# Nanobody mutations against an anti-sigma factor antagonist

The target is an anti-sigma factor antagonist from Nocardiopsaceae.

Target sequence: MTVLDTEQDQFVCDGITVVELGGEIDIATAEEAFTRITAAAADGCVVVDLSAVEFIDASGVNALVRALRFATGARHHLLLACPPRQLTRILDVLALGAVLPTHPDVSAARSAHDGSGHGAPR

Starting nanobody, numbered sequentially along the chain: ELQLVESGGGLVQAGGSLTVSCAASGFTISGYLVGWSRQAPGKERELVAYIFPDGYILYEDTVKGRFTISRDNAKNTLYLQMNSLKPEDTAMYYCARLDSGRGMEVYWGQGTQVTVSG

Here is the predicted structure of the unmutated complex.
């Protein structure tokens, strides 16, 4: 086995933190959501639990995209769980699903993370 | 009457450049999520570039560095400057605007064809 498998841009996860969001994620609240997610993503991989989110608009989608870019730069994964139907619909319509993959629940997101092929913490 | 009208498509040789534009009427593009997607024959529609309401710009990975999205709010017009074009950029290019209402409705143009030969 060569160094080639370790020369790829590899993510290192020391654990998974679940960040719960709720209520409305819009222009008034999106920056706070971003800050909460990235505070966790600085230290490890994150599952964002959207089950209590009642509304999300384009500002909210932007906050999630920015948080993903932050997590990737920190070499950590960011996974979305329990998306409200309107988020799923708009991700499909705008072809953003490849950028922001979603999972039906936190358990599914954890399972997808474990099978992603990055180096597991010991 | 709400319209998005794309223009500027055409035939261009590989390595060439082309700018497509999208004129909006009946509503403004300032302060909204706006951008471009494309659909090649036999493929699913894919993201090209979006400008988010706060000014953040997202590009699809394979166009980043080659394509530049911009808008002119005074002309209510969105632009996509495409450089270093490749045959795989051949597609129908659509502009879109996401409404800010709770329904999150998307308005699409009819598209403009970009064909890259060579």

Every structure and every effect on binding described here is computed, not measured in an experiment.

## 1. Y32->V/P53->E

Binder Y32 in CDR1 has no stable contact with the target, while P53 in CDR2 rests against target A58. The prediction for Y32->V/P53->E suggests better binding, and this design becomes the parent sequence.

V32 also has no partner, but E53 lies against target N62, and binder R102 gains a salt bridge to target D26. These polar contacts may outweigh some lost packing by binder L47 and F52, though neither mutation can be credited alone.

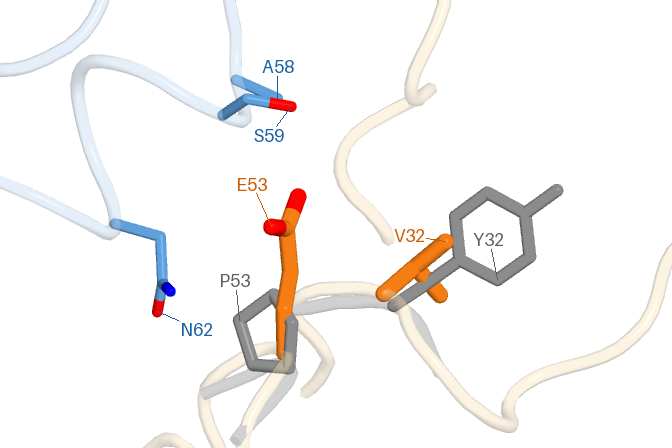
Y32->V/P53->E near target A58, S59 and N62, with the old binder overlaid on the new pose (old side chains gray, new ones orange, target residues blue). These views use one predicted model apiece and draw its polar contacts as dashes; some don't hold up in repeat predictions, and the text doesn't count them.

## 2. Y56->F/D99->A

Binder Y56 in CDR2 lies against target V65 and R69, and D99 in CDR3 only grazes target A58. With both mutations installed, the nanobody is predicted to be an inferior binder.

F56 keeps the same partners, and binder S100 gains hydrogen bonds to target S59. However, binder R102 loses target D26, and binder M104 loses target Q86 and I90, which suggests a disturbed CDR3.

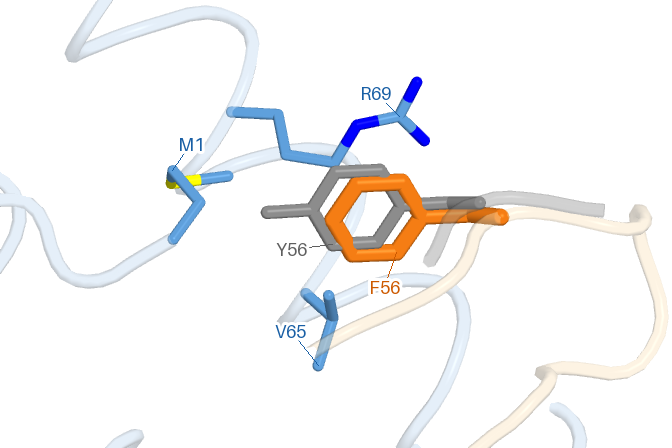
Y56->F with target M1, V65 and R69.

## 3. G31->V/D99->A

Binder G31 in CDR1 has no lasting target contact, and D99 just brushes target A58. One would expect this variant to bind more weakly than the parent sequence.

V31 finds no partner, and A99 only skims target D57 and A58. Salt bridges disappear between binder D54 and target R66 and between binder R102 and target D26, so the damage is probably indirect.

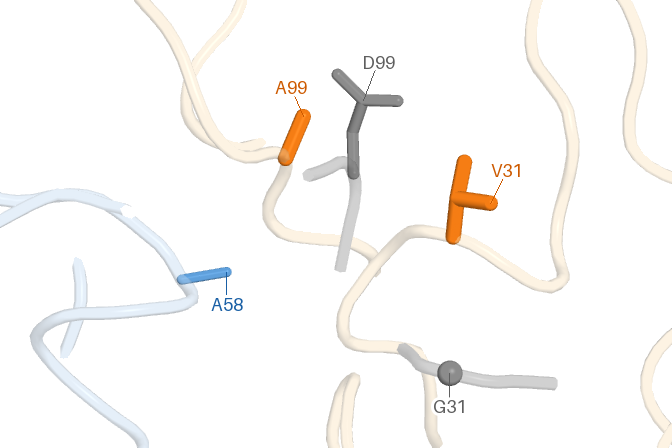
G31->V/D99->A with target A58.

## 4. E53->D/M104->L

Binder E53 touches target N62. M104 in CDR3 nestles among target I56, D57, A58, Q86 and I90, with a backbone hydrogen bond to target R89. After E53->D/M104->L, the binder is predicted to bind about as before, and the parent sequence stays.

D53 adds a hydrogen bond to target N62, while L104 keeps methionine's partners and reaches target V61. Losses elsewhere, including the bridge from binder D54 to target R66, may cancel these gains.

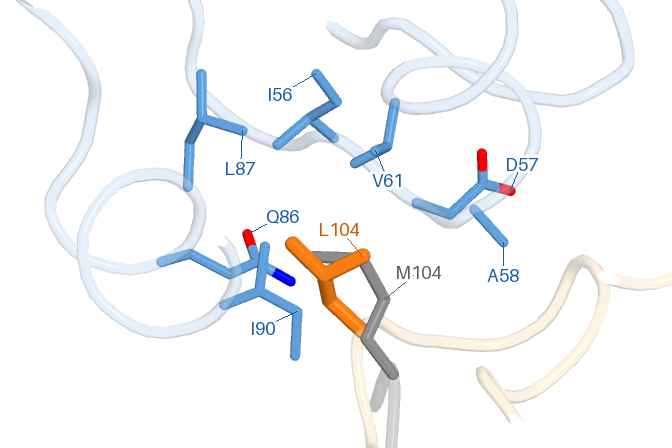
M104->L among target I56, D57, A58, V61, Q86, L87 and I90.

## 5. M104->L

Binder M104, seated between target I56 and I90, now changes to leucine alone. Predicted affinity goes down.

L104 gains target V61 but leaves target A58, and binder D54 again loses its bridge to target R66. Branched leucine may fit this pose less well than flexible methionine. Comparison with design 4 suggests that E53->D offsets the cost there.

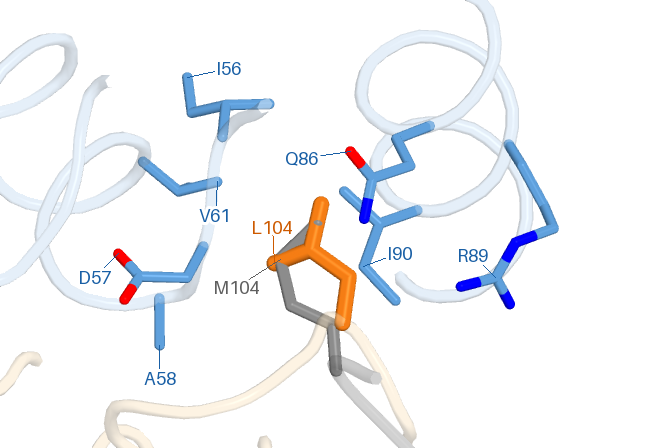
M104->L with target I56, D57, A58, V61, Q86, R89 and I90.

## 6. F52->W/M104->L

Binder F52 in CDR2 contacts target V65 and L96, and M104 occupies the patch around target I56 and I90. The expectation is that F52->W/M104->L weakens binding.

W52 keeps target V65 and hydrogen bonds to target N62, but gives up target L96. L104 stays in its patch, while binder L33 and W108 lose target L94 and V93, respectively. The larger ring apparently does not make up for the cost of leucine.

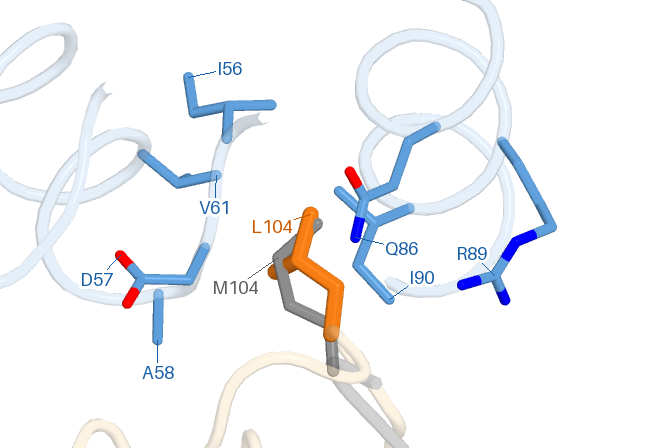
M104->L beside target I56, D57, A58, V61, Q86, R89 and I90.

## 7. D99->A

Binder D99, in only marginal contact with target A58, changes to alanine alone. Modelling D99->A suggests poorer binding.

A99 remains at the margin, but the bridge from binder R102 to target D26 vanishes, as in designs 2 and 3. Aspartate may help hold CDR3 in a shape that presents the arginine, and its removal could account for both earlier results.

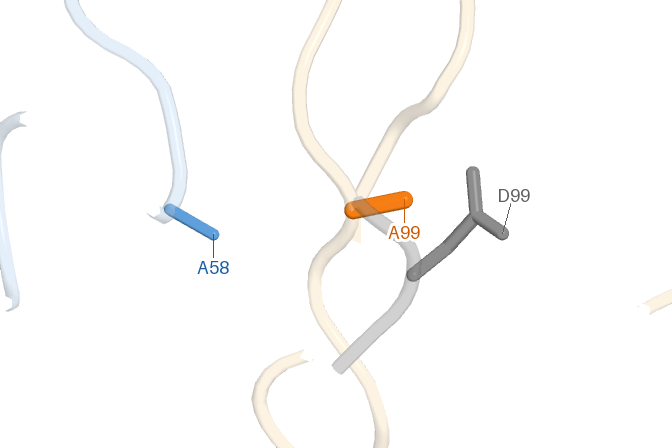
D99->A beside target A58.

## 8. E53->N/R102->V

Binder E53 touches target N62. R102 in CDR3 forms salt bridges with target E24 and D26 and leans on target F55. With E53->N/R102->V installed, the design is expected to be an inferior binder.

N53 hydrogen bonds to target S59, while V102 hardly reaches target F55 and Q86. A short, neutral side chain cannot pair with the two acids, which is the likeliest cause, although the mutations are not separated here.

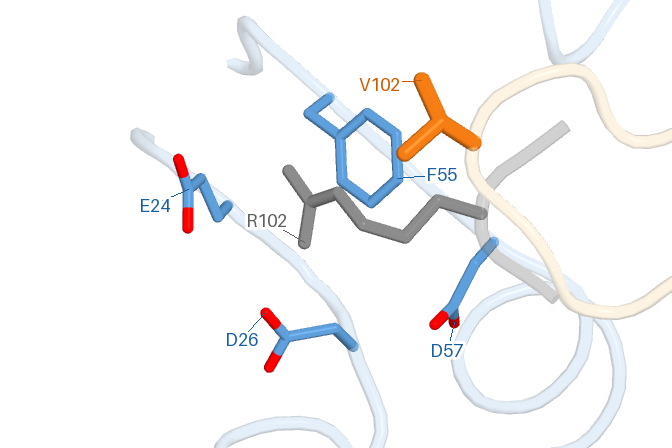
R102->V with target E24, D26, F55 and D57.

## 9. M104->E

Binder M104 spans the partly hydrophobic patch formed by target I56, D57, A58, Q86 and I90. One would expect the glutamate variant to bind far more weakly than the parent sequence.

E104 forms a salt bridge with target R89, but of the old patch it retains only target Q86. Binder Y50 and F52 also lose hydrophobic contacts. Burying a carboxylate is costly, and the new charge pair seems a poor substitute for methionine's packing.

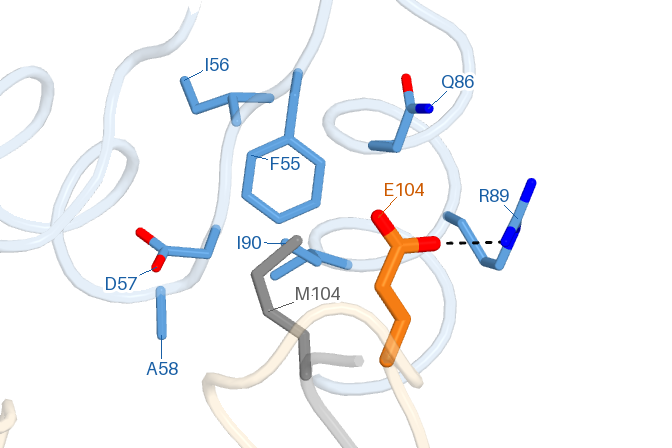
M104->E with target F55, I56, D57, A58, Q86, R89 and I90.

## 10. M104->F

Binder M104, which reaches target I56, D57 and A58 as well as Q86 and I90, becomes an aromatic residue. After M104->F, the binder is predicted to bind more loosely.

The pose shifts, leaving F104 against target R89, I90 and V93, and binder Y50 loses its hydrogen bond to the backbone of target L94. The rigid ring probably does not fit methionine's space, so shape appears to matter alongside hydrophobicity.

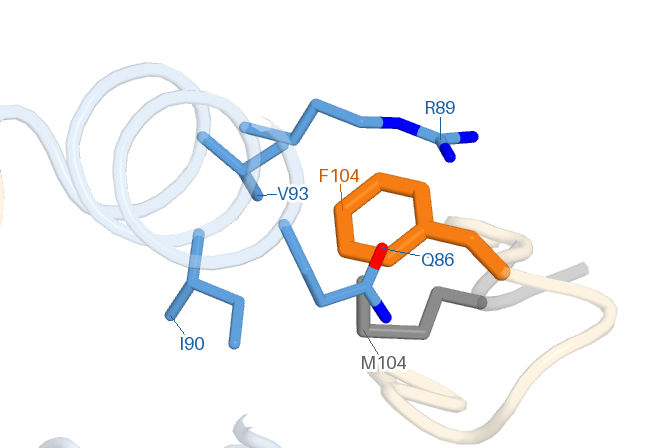
M104->F with target Q86, R89, I90 and V93, the old binder overlaid on the new pose.

## 11. D99->Y

Binder D99, which only grazes target A58, becomes a bulky tyrosine. Computed affinity drops sharply.

Y99 makes no stable target contact, and binder R102 again loses target D26. Both alanine and tyrosine break this bridge, supporting a role for aspartate in organizing the loop. The contacts do not explain why tyrosine costs more.

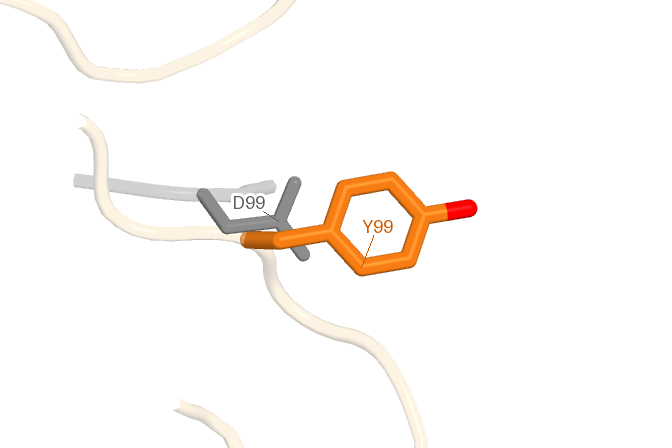
D99->Y, with no target residue near enough to draw.

## 12. D54->E/R102->N

Binder D54 in CDR2 pairs with target R66, while R102 engages target E24, D26 and F55. The prediction is that D54->E/R102->N greatly weakens binding.

E54 hydrogen bonds to target S59 and N62 instead of pairing with target R66, and N102 has no steady partner. Binder Y50 also loses its hydrogen bond to target L94. Removing charge pairs from two loops at once plausibly explains the drop.

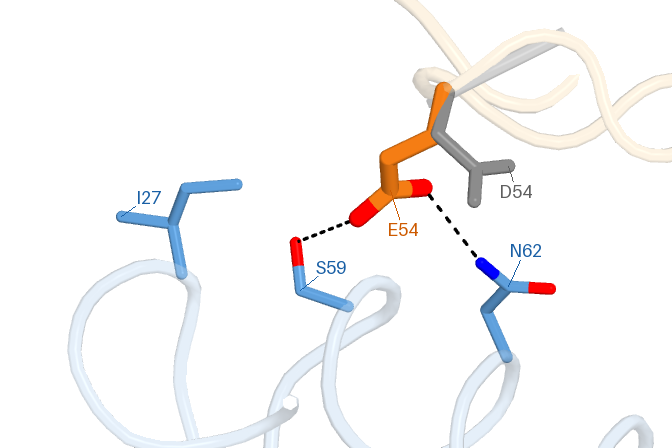
D54->E with target I27, S59 and N62, the old binder overlaid on the new pose.

## 13. Y56->F

Binder Y56, lying against target V65 and R69, loses only its hydroxyl. Modelling Y56->F suggests essentially unchanged binding, and the parent sequence keeps tyrosine.

F56 holds the same contacts, so the ring seems sufficient in this pose. This also points to D99->A as the main liability in design 2.

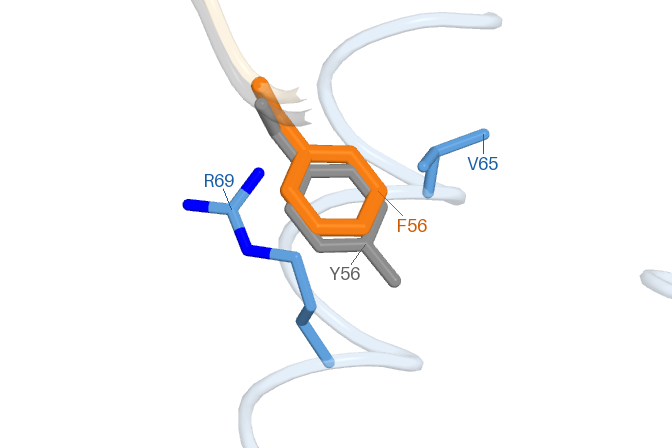
Y56->F with target V65 and R69.

## 14. S100->I/G101->N

In the binder's CDR3, S100 lightly touches target A58 and G101 brushes target D57. With both mutations installed, the design is predicted to be a far inferior binder.

The variant cannot be placed reliably on the target, so its contacts are unknown. Larger side chains may crowd the surface, or the loop may need glycine's flexibility, but both explanations are conjecture.

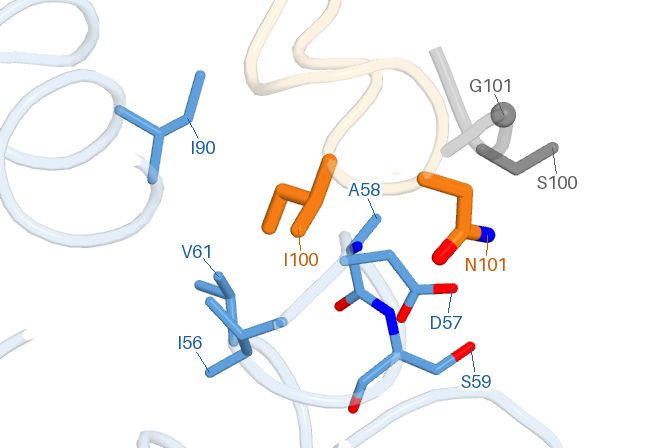
S100->I/G101->N overlaid on the parent's pose, with target I56, D57, A58, S59, V61 and I90.

## 15. L33->F/M104->N

Binder L33 in CDR1 touches target L94, and M104 fills the patch around target I56 and I90. One would expect this variant to bind more weakly than the parent sequence.

F33 keeps target L94 and adds target A58. N104 touches target F55 and hydrogen bonds to the backbone of target I56, but loses methionine's packing. As with glutamate, a polar side chain seems ill suited here, though the effect of F33 is not isolated.

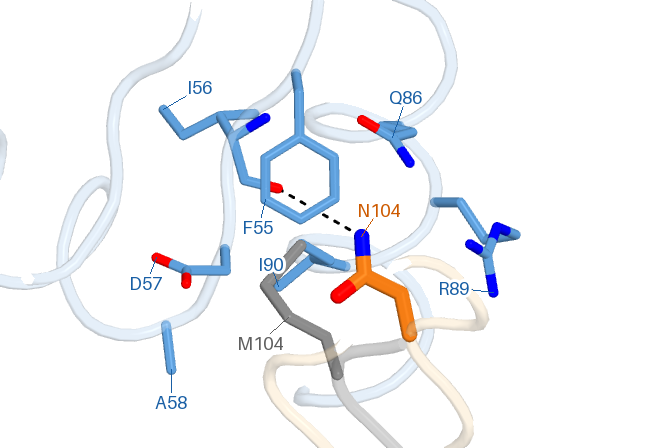
M104->N with target F55, I56, D57, A58, Q86, R89 and I90.

## 16. R102->N

Binder R102, the partner of target E24, D26 and F55, changes alone. After R102->N, the binder is predicted to bind much more loosely.

N102 keeps none of these contacts, while the other interface contacts hold. Arginine's charge and reach therefore appear central, and this mutation could by itself account for design 12.

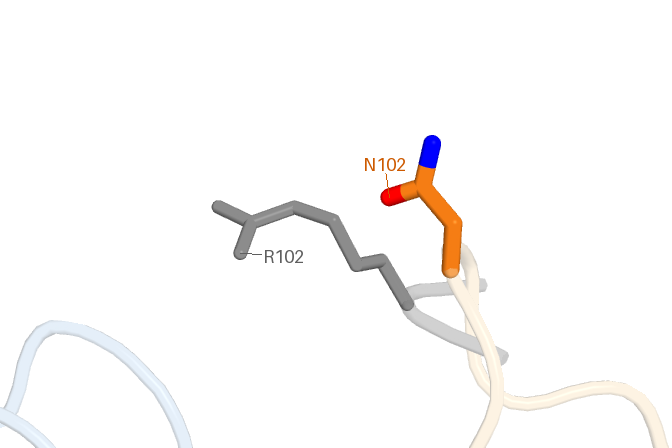
R102->N, with the old binder overlaid on the new pose and no target residue near enough to draw.

## 17. M104->L/V106->W

Binder M104 sits against target I56, D57, A58, Q86 and I90, while V106, also in CDR3, touches target V93 and L94. Predicted affinity goes up, and this design becomes the parent sequence.

W106 covers target I90, V93 and L94, and L104 trades target A58 for V61. The pose shifts, bringing binder L47 and F52 onto target L94 and binder Y56 onto target L4. The hydrogen bonds to target R89 and L94 are lost, as is the bridge to target R66.

Because M104->L alone is unfavorable, the gain points to tryptophan, whose broad ring probably suits this hydrophobic helix face. Whether leucine helps in the new pose is untested.

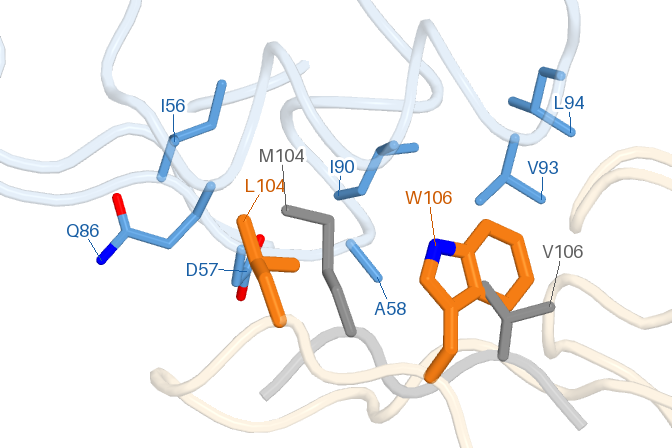
M104->L/V106->W with target I56, D57, A58, Q86, I90, V93 and L94.

## 18. G103->N

Binder G103 in CDR3 makes only glancing contact with target Q86. The expectation is that G103->N strengthens binding, and the mutation is carried forward.

N103 has no stable target contact of its own. Elsewhere, binder E53 hydrogen bonds to target N62, binder Y56 hydrogen bonds to the backbone of target L4, and binder L58 meets target L94. Replacing glycine may restrain the loop, but the contacts do not establish a mechanism.

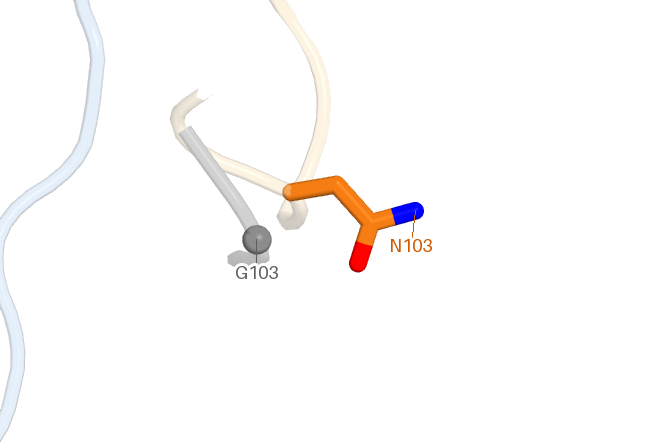
G103->N, with no target residue near enough to draw.

## What the predictions favor

The best design carries Y32->V/P53->E/G103->N/M104->L/V106->W. Its interface is modelled with confidence, and it is predicted to bind far better than the starting nanobody.

Final sequence: ELQLVESGGGLVQAGGSLTVSCAASGFTISGVLVGWSRQAPGKERELVAYIFEDGYILYEDTVKGRFTISRDNAKNTLYLQMNSLKPEDTAMYYCARLDSGRNLEWYWGQGTQVTVSG

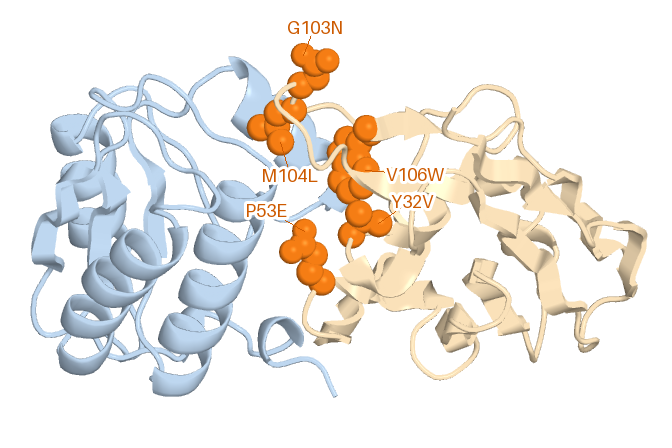
The final complex, with the target pale blue, the binder pale orange and the side chains that differ from the start as orange spheres.

The predictions favor broad hydrophobic coverage of target I90, V93 and L94. Tryptophan at binder position 106 supplies it, supported by binder L47, Y50, F52, L58, L98 and W108. Binder position 104 does best with a nonpolar, nonaromatic side chain: methionine, or leucine when paired with W106.

Around this core, they favor arginine at binder position 102, which retains target E24 and F55 in the final pose, and aspartate at 99, which seems to support the loop. Asparagine is preferred to glycine at binder position 103, apparently for indirect reasons. In CDR2, binder E53 meets target N62, binder D54 now pairs with target R69, and the aromatic binder Y56 reaches target T2 and L4. In the framework, binder K64 adds a salt bridge to target D5.

The predictions argue against removing binder R102 or D99, placing a polar or aromatic residue at 104, and enlarging S100 and G101 together. A new hydrogen bond or salt bridge is generally a poor trade here when it costs hydrophobic packing.